The target was a DUF3841 domain-containing protein.

Target sequence: MLLETYQHRSFIKQSGNILTTLRSRETPFEIGWNTEIRAYEWLRQQYQQHRVRLNRQHALIWAWPQSTISYPIVPHTDRRVAIVHLWLDVPDELVLLMNFEAWTIPLIGARFMEDDNIPIERDWEKLFDEAWLIQHEYAASDDWLDHQAVFPYVDRAWIKRIKYLRGYR

Starting minibinder sequence: RYRFLREQGFNSPNNLRRAGVLFVKMKYPGFGLTQEQLERPGRDSMDELDERLEKNPRVAEKFREAFEAMQ

Modelled complex:
């Protein structure tokens, strides 16, 4: 699967062929949406159910299908931040896709369904029911769905192109 | 500016900033960016958020509800 990701330069400076991120203690959380930790932990469990087991120390890598990456990240970062833009060909069996906008529902601790009797982690499973998301207006049609991709690591052999960037700010 | 967001009641500059920060965090999770770097969403990111919420009305509804709950 052809994917694009933006990472800090330190990501590609790792030794060996397998590139990883640590679990996201370094990702800042906004006060008022404290459910981000729960949502990311839930997503790891979902990945392992749908794909493969994860290393406990490694975070999921986030990327976008090439058809959805038309919007540059770089303008939003400090010009002193060293960024790499990676074009990847990741094995399809390692990739879990999700709707970009629908992912906000777990992140903000909301529910897809209006039934409080359903445990919230079971409610969030609608994230992977694309037909249901479209029917209930959590997603546009398939032609306009923006997907995000998660996978456990990058093999250097999957890198098709590297561009070195800095932020504009 | 941000016509859809303003029509939905996101009129406070602080709450517009919070919505923008969440959007940037959604789009770039695990990039190793600091909270400070994430708190300055570009104008293009805010325009994209506005457009996406307009196209996804149930997501927009939930976003507004979460925003109101924070007050």
């Amino acid at each position: 699967m052809l994917l694009e990701t933006y990472q800090h330069r330190s990501f590609i400076k790792q030794s060996g062929n397998i590139l990883t991120t640590l679990r996201s203690r370094e990702t800042p959380f906004e006060i008022g949406w404290n459910t981000e930790i729960r949502a990311y932990e839930w997503l790891r469990q979902q990945y392992q159910q749908h794909r493969v087991r994860l290393n406990r120390q490694h975070a999921l890598i986030w990327a976008w299908p090439q058809s959805t990456i038309s919007y540059p990240i770089v303008p939003h970062t400090d010009r002193r931040v060293a960024i790499v833009h990676l074009w990847l060909d990741v094995p399809d069996e390692l990739v879990l896709l999700m709707n970009f906008e629908a992912w906000t529902i777990p992140l903000i601790g909301a529910r897809f369904m209006e039934d409080d009797n359903i445990p919230i982690e079971r409610d969030w499973e609608k994230l992977f029911d694309e037909a249901w998301l479209i029917q209930h207006e959590y997603a546009a049609s398939d032609d306009w769905l923006d997907h995000q991709a998660v996978f456990p690591y990058v093999d250097r052999a999957w890198i098709k192109r590297i561009k070195y960037l800095r932020g504009y700010r | 500016r941000y016509r859809f967001l303003r029509e939905q009641g996101f009129n406070s500059p602080n709450n517009l900033r919070r919505a923008g920060v969440l959007f940037v965090k959604m789009k770039y999770p695990g990039f190793g960016l600091t909270q400070e770097q994430l708190e300055r969403p570009g104008r293009d990111s805010m325009d994209e958020l506005d457009e996406r919420l307009e196209k996804n009305p149930r997501v927009a509804e939930k976003f507004r509800e979460a925003f109101e709950a924070m007050q």

All structures and effects on binding were computed rather than measured.

## Pro41 to Ile

Binder Pro41, in helix 3, formed a backbone hydrogen bond to target Arg169. The Pro41 to Ile variant, built from the starting sequence, was predicted to be a far stronger binder and became the parent sequence. Ile41 only grazed target Thr77, but binder Arg17 gained a salt bridge to target Glu30, and binder Leu22 met target Leu107. Hydrogen bonds to target Arg169 and His76 were lost. Removing a helical proline may have let the binder settle differently.

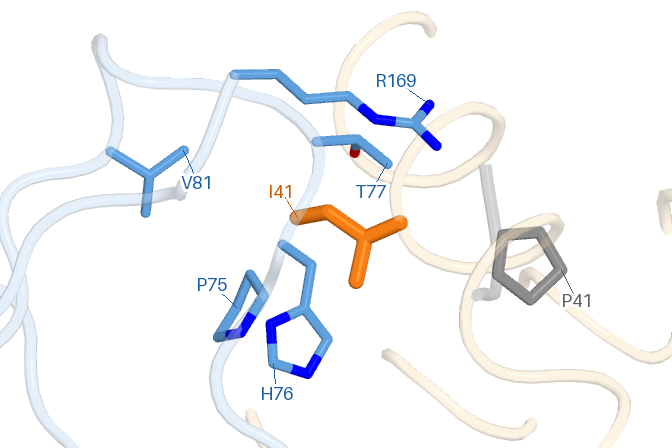
Pro41 to Ile, with the old side chain in gray, the new one in orange and target residues, including His76, Thr77 and Arg169, in blue. Each close-up shows one of several predicted models, with close polar atoms joined by dashes; the discussion ignores those that don't recur across predictions.

## Arg18 to Leu

Binder Arg18, in helix 2, formed a salt bridge with target Glu30. Introducing Leu left predicted binding about the same, and the parent sequence was kept. Leu18 lay against target Ile31, so nonpolar contact may have offset the lost charge pair.

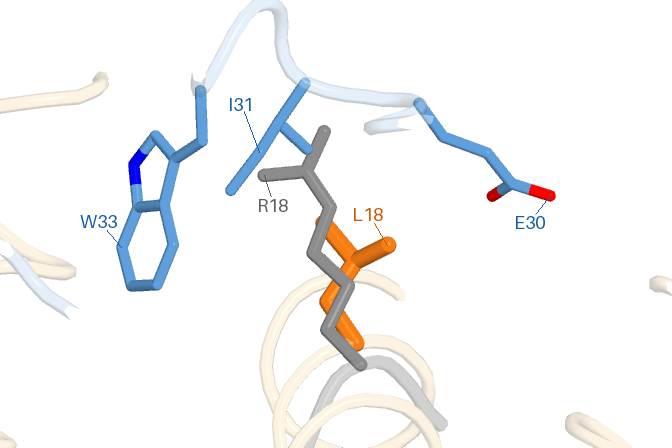
Arg18 to Leu, with target Glu30, Ile31 and Trp33.

## Lys25 to Ile

In helix 2, binder Lys25 contacted target Thr27, hydrogen-bonded to the backbone of target Pro28 and paired with target Glu36. Mutated to Ile, the binder was predicted to bind much like the parent sequence, which was retained. Ile25 only brushed target Pro28, Phe29 and Tyr40, suggesting that the lysine's polar contacts brought little net benefit.

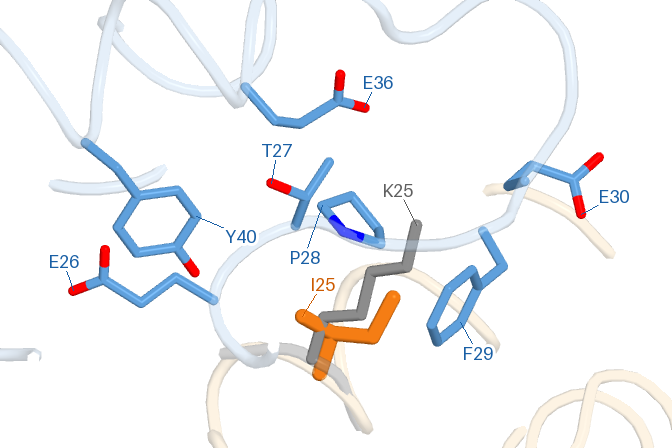
Lys25 to Ile, with target Thr27, Pro28, Phe29, Glu36 and Tyr40.

## Lys25 to Leu and Lys62 to Leu

Binder Lys25, the partner of target Glu36, was mutated together with Lys62 in helix 4. On the target, Lys62 touched Ile105, Ala110 and Tyr138, hydrogen-bonded to the Arg111 backbone and paired with Glu114. With both leucines in place, the target was predicted to be engaged worse than by the parent sequence. Leu25 met target Phe29, while Leu62 kept only target Ile105 and Tyr138. Since position 25 had tolerated Ile, the lost polar contacts of Lys62 were the likelier cause, although neither mutation was tested alone.

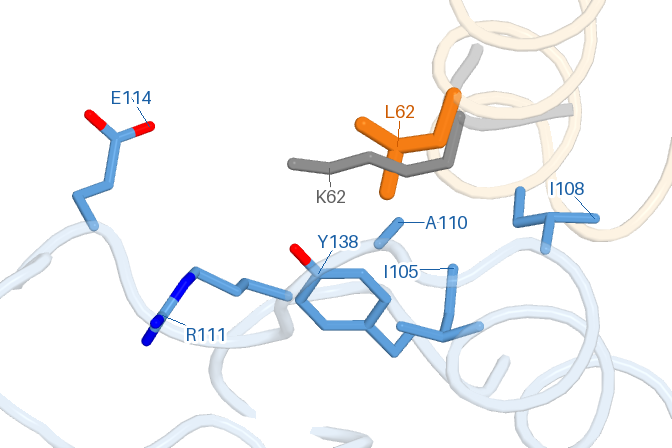
Lys62 to Leu, with target Ile105, Arg111, Glu114 and Tyr138.

## Arg58 to Lys

Binder Arg58, in helix 4, rested against target Glu137 and Tyr138. The computed effect of mutating it to Lys was neutral, and Arg was kept. Lys58 touched the same residues, consistent with one long, positive side chain standing in for another.

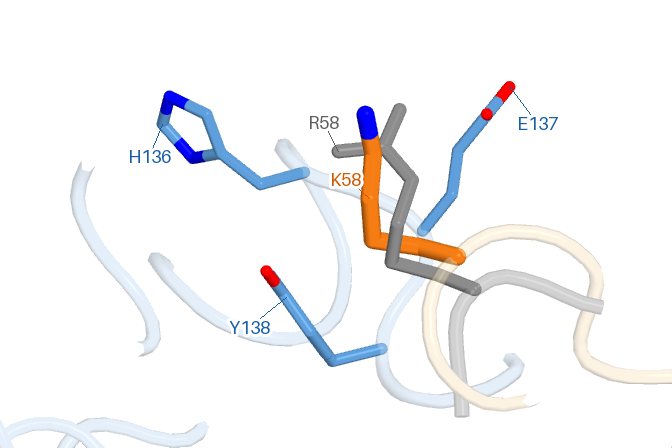
Arg58 to Lys, with target His136, Glu137 and Tyr138.

## Gln35 to Tyr

Binder Gln35, in helix 3, made only glancing contact with target Glu30. The Tyr variant was predicted to be neither stronger nor weaker than the parent sequence and was not carried forward. Tyr35 merely skimmed target Ile31, probably burying too little of its ring to help.

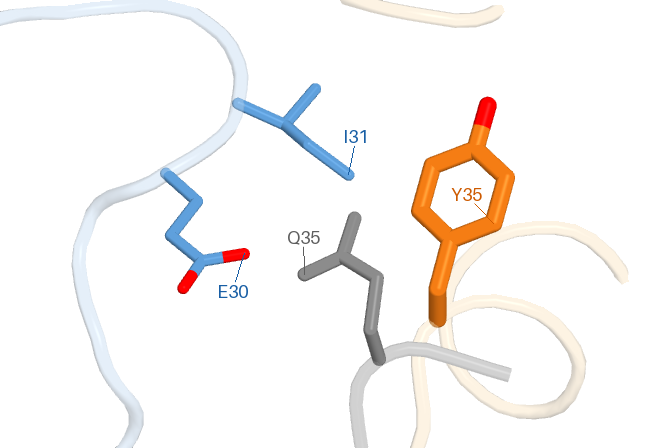
Gln35 to Tyr, with target Glu30 and Ile31.

## Val59 to Asp

Binder Val59, in helix 4, sat against target Glu101 and Tyr138. Introducing Asp sharply lowered predicted binding. The complex could not be modelled with confidence, so no new contacts were assigned. A carboxylate here would probably have been partly buried and repelled by target Glu101.

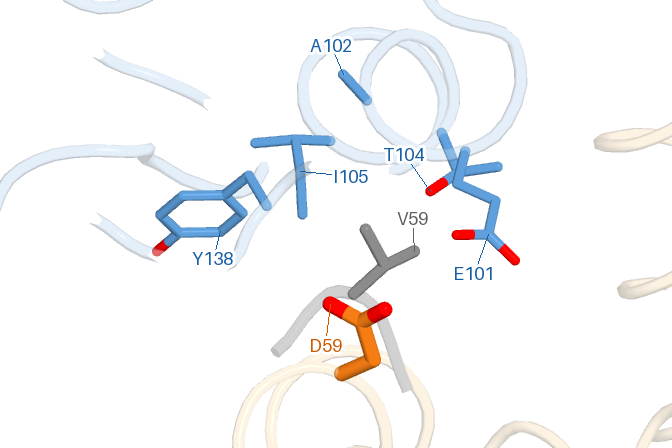
Val59 to Asp, with target Glu101, Thr104, Ile105 and Tyr138.

## Met26 to Phe

Binder Met26, in helix 2, lay among target Phe100, Trp103 and Leu107. Mutated to Phe, the binder was predicted to hold the target more loosely than the parent sequence did. Phe26 contacted target Thr104 and Leu107 but not Phe100 or Trp103. The rigid ring may have been unable to follow a surface that suited flexible methionine.

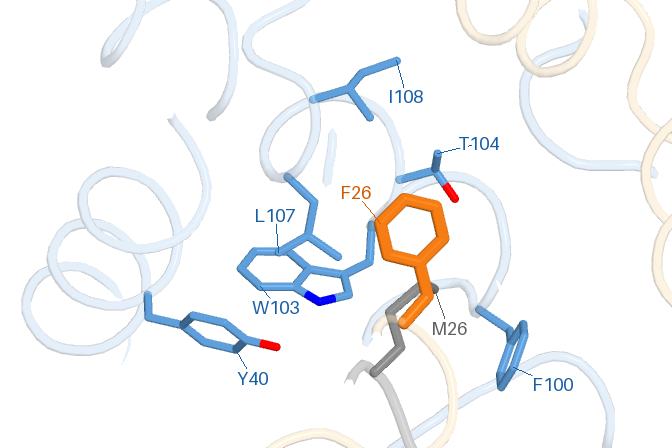
Met26 to Phe, with target Phe100, Trp103, Thr104 and Leu107.

## Arg40 to Leu and Phe67 to Arg

Binder Arg40, in helix 3, touched target Asp78 and lay near the like charge of target Arg80; binder Phe67, in helix 4, had no consistent target contact. With Leu40 and Arg67 in place, modelled engagement was worse than for the parent sequence. Leu40 met target Arg169, Arg67 found no stable partner, and binder Arg52 lost its salt bridge to target Asp146. That loss may have contributed, but the mutations' effects could not be separated.

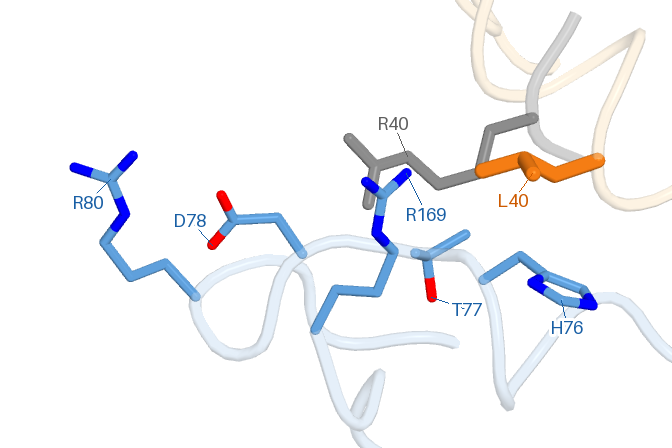
Arg40 to Leu, with target Asp78, Arg80 and Arg169.

## Leu38 to Met and Pro57 to Lys

Neither binder Leu38, in helix 3, nor Pro57, in helix 4, touched the target consistently. The predicted effect of mutating them to Met and Lys, respectively, was unfavorable. Met38 remained without a partner, and Lys57 only grazed target Glu137. Binder Arg52 again lost its pairing with target Asp146, but contacts at the mutated sites did not explain the decline.

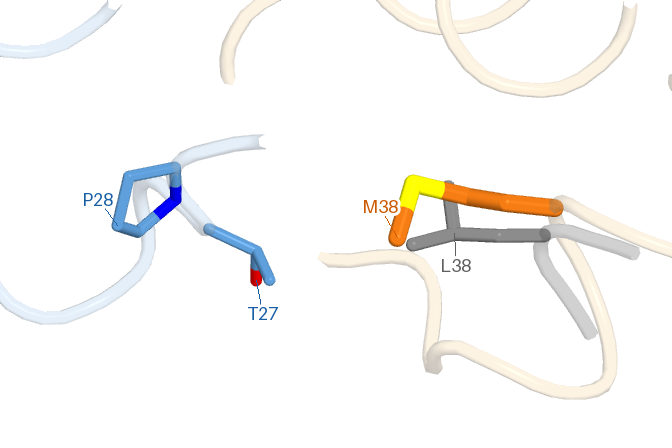
Leu38 to Met, with target Thr27 and Pro28.

## Phe31 to Leu and Ile41 to Leu

Binder Phe31, in the loop after helix 2, contacted target Gln7, His8, Val81 and Ile83, while binder Ile41 brushed target Thr77. The variant with Leu at both positions was predicted to be a far stronger binder and became the parent sequence. Leu31 kept target Gln7 and Ile83, and Leu41 settled against target His76 and Thr77. The backbone of binder Met26 also gained a hydrogen bond to target Gln148. The leucines may have improved the fit of this region, though neither could be credited alone.

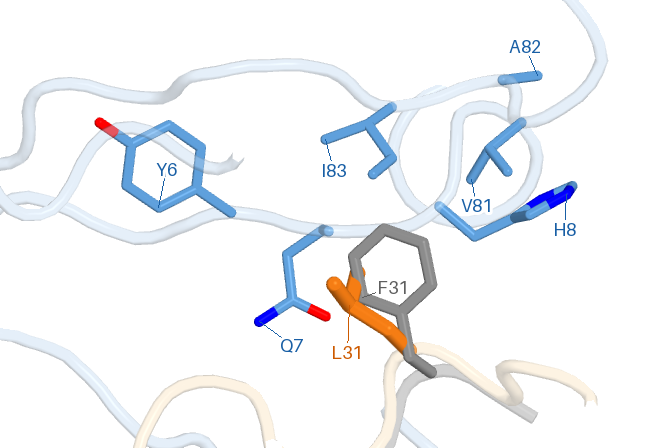
Phe31 to Leu, with target Gln7, His8, Val81 and Ile83.

## Leu31 to Glu and Lys55 to Gly

Binder Leu31 touched target Gln7 and Ile83, and binder Lys55, in the loop before helix 4, lay against target Trp144. Introducing Glu31 and Gly55 greatly lowered predicted binding. Glu31 hydrogen-bonded to the backbone of target His8 but lost Ile83, while Gly55 lost target Trp144 and scarcely reached Ala140. A charge at a nonpolar contact, a looser loop or both could have been responsible.

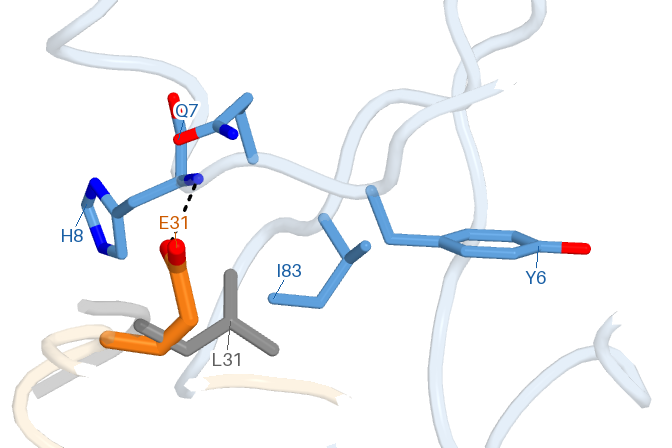
Leu31 to Glu, with target Tyr6, Gln7, His8 and Ile83.

## Asn56 to Thr

Binder loop residue Asn56 contacted target Glu101 and hydrogen-bonded to the backbone of target Ala140. Mutated to Thr, the binder was expected to bind much like the parent sequence, which was retained. Thr56 lacked the hydrogen bond but fitted against target Glu101, Tyr138 and Ala139, apparently an even exchange.

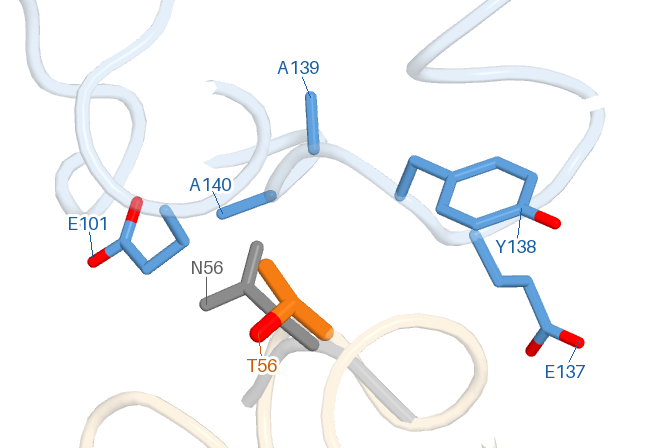
Asn56 to Thr, with target Glu101, Tyr138, Ala139 and Ala140.

## Arg17 to His

Binder Arg17, in helix 2, formed a salt bridge with target Glu30. With His in its place, the target was predicted to be engaged less well than by the parent sequence. His17 made no lasting target contact, probably because a shorter, mostly neutral side chain could not sustain the pairing.

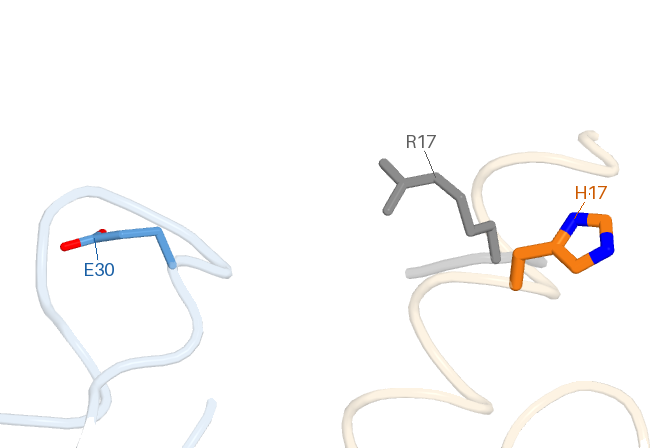
Arg17 to His, with target Glu30.

## Pro29 to His

Binder loop residue Pro29 rested on target Trp62. The computed effect of mutating it to His was negligible, and Pro was kept. His29 retained target Trp62 and hydrogen-bonded to target Tyr40. Binder helix 3 lost contacts with target Tyr71, His76 and Val81, which may have cancelled the gain.

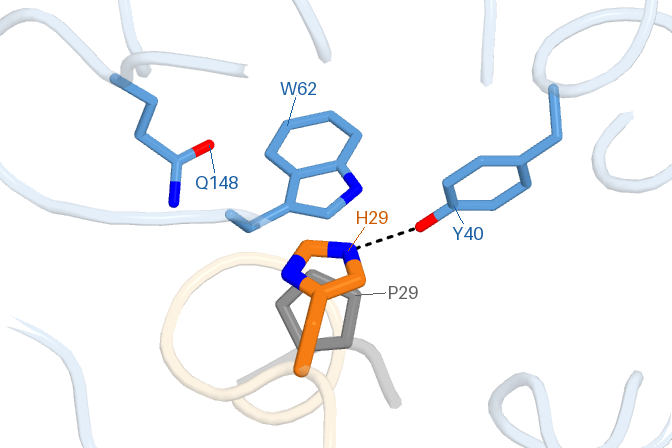
Pro29 to His, with target Tyr40, Trp62 and Gln148.

## Phe63 to Ala

Binder Phe63, in helix 4, lay against target Thr104. The Ala variant was predicted to be the stronger binder and became the parent sequence. Ala63 only skimmed target Ile108, but binder Arg18 and Val21 gained contact with target Phe29, and Arg18 paired with target Glu30. Removing the bulky ring may have let helix 2 sit more closely against this target loop.

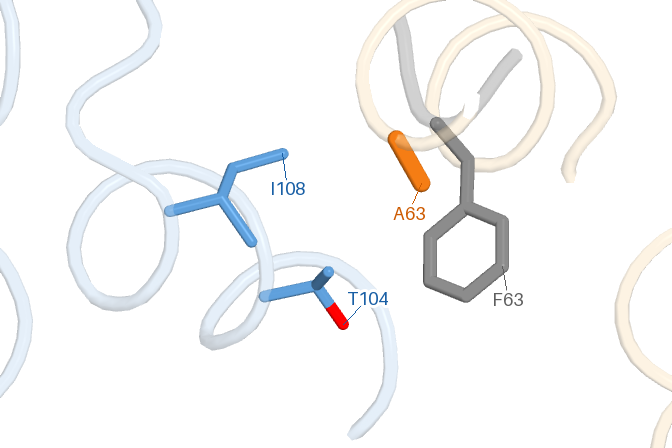
Phe63 to Ala, with target Thr104 and Ile108.

## Met26 to Asn

Binder Met26 now contacted target Phe100, Trp103, Thr104 and Leu107, and its backbone hydrogen-bonded to target Gln148. Introducing Asn lowered predicted binding relative to the parent sequence. Asn26 kept only target Phe100 and was probably too short and polar for this largely hydrophobic patch.

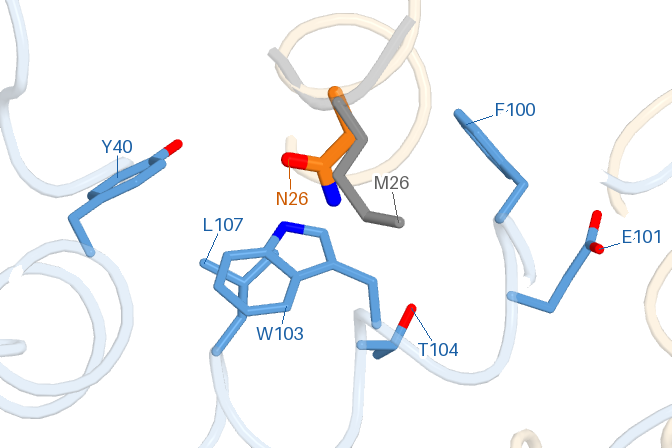
Met26 to Asn, with target Phe100, Trp103, Thr104 and Leu107.

## Glu36 to Asp

Binder Glu36, in helix 3, lightly touched target Arg80. Mutated to Asp, the binder was predicted to bind about as well as the parent sequence, which was kept. Asp36 had no persistent target contact, suggesting that this position contributed little.

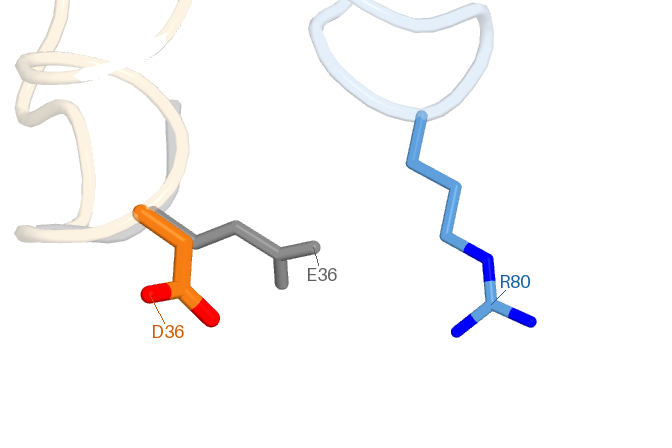
Binder Glu36 to Asp, with target Arg80.

## Glu51 to Tyr

Binder Glu51, in helix 3, hydrogen-bonded to target Tyr71 and lay against target Trp144. With Tyr in place, modelled engagement roughly matched that of the parent sequence, and the mutation was not adopted. Tyr51 kept the contact with target Trp144 but not the hydrogen bond, which therefore appeared dispensable.

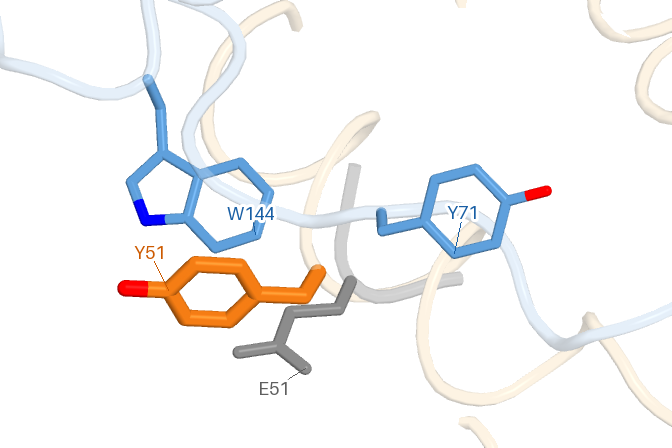
Glu51 to Tyr, with target Tyr71 and Trp144.

## Final design and target preferences

The best design carried Phe31 to Leu, Pro41 to Leu (by way of Ile) and Phe63 to Ala, and was predicted to bind far better than the starting sequence.

Final sequence: RYRFLREQGFNSPNNLRRAGVLFVKMKYPGLGLTQEQLERLGRDSMDELDERLEKNPRVAEKAREAFEAMQ

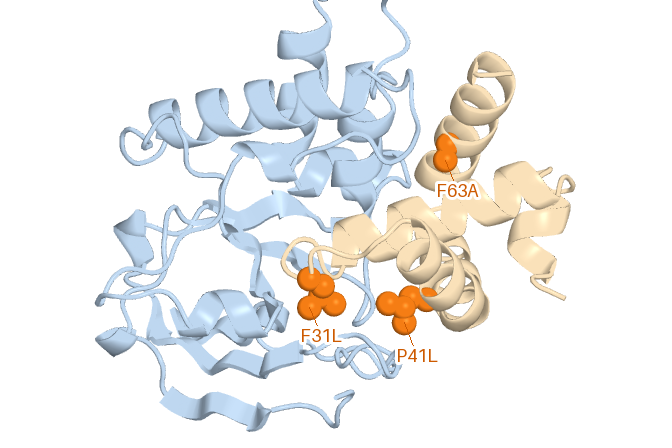
The final complex, with the target in pale blue, the binder in pale orange and side chains that differ from the start as orange spheres.

The predictions favored well-fitting nonpolar side chains over bulk. These were flexible Met at binder position 26 against target Phe100, Trp103 and Leu107; Val at 59 against target Glu101 and Tyr138; Leu at both 31 and 41; and a small residue at 63. They also favored long, positive side chains facing target acids, notably Arg17 opposite Glu30 and probably Lys62 opposite Glu114. Binder Arg52 was never mutated, but its salt bridge to target Asp146 was missing in several variants predicted to be weaker.

Binder positions 18, 25, 29, 35, 36, 51, 56 and 58 each tolerated the single mutation tried, without benefit. The predictions argued against Pro at 41, Asp at 59, Phe or Asn at 26 and His at 17, as well as the combinations of Glu31 with Gly55, Leu25 with Leu62, Leu40 with Arg67 and Met38 with Lys57.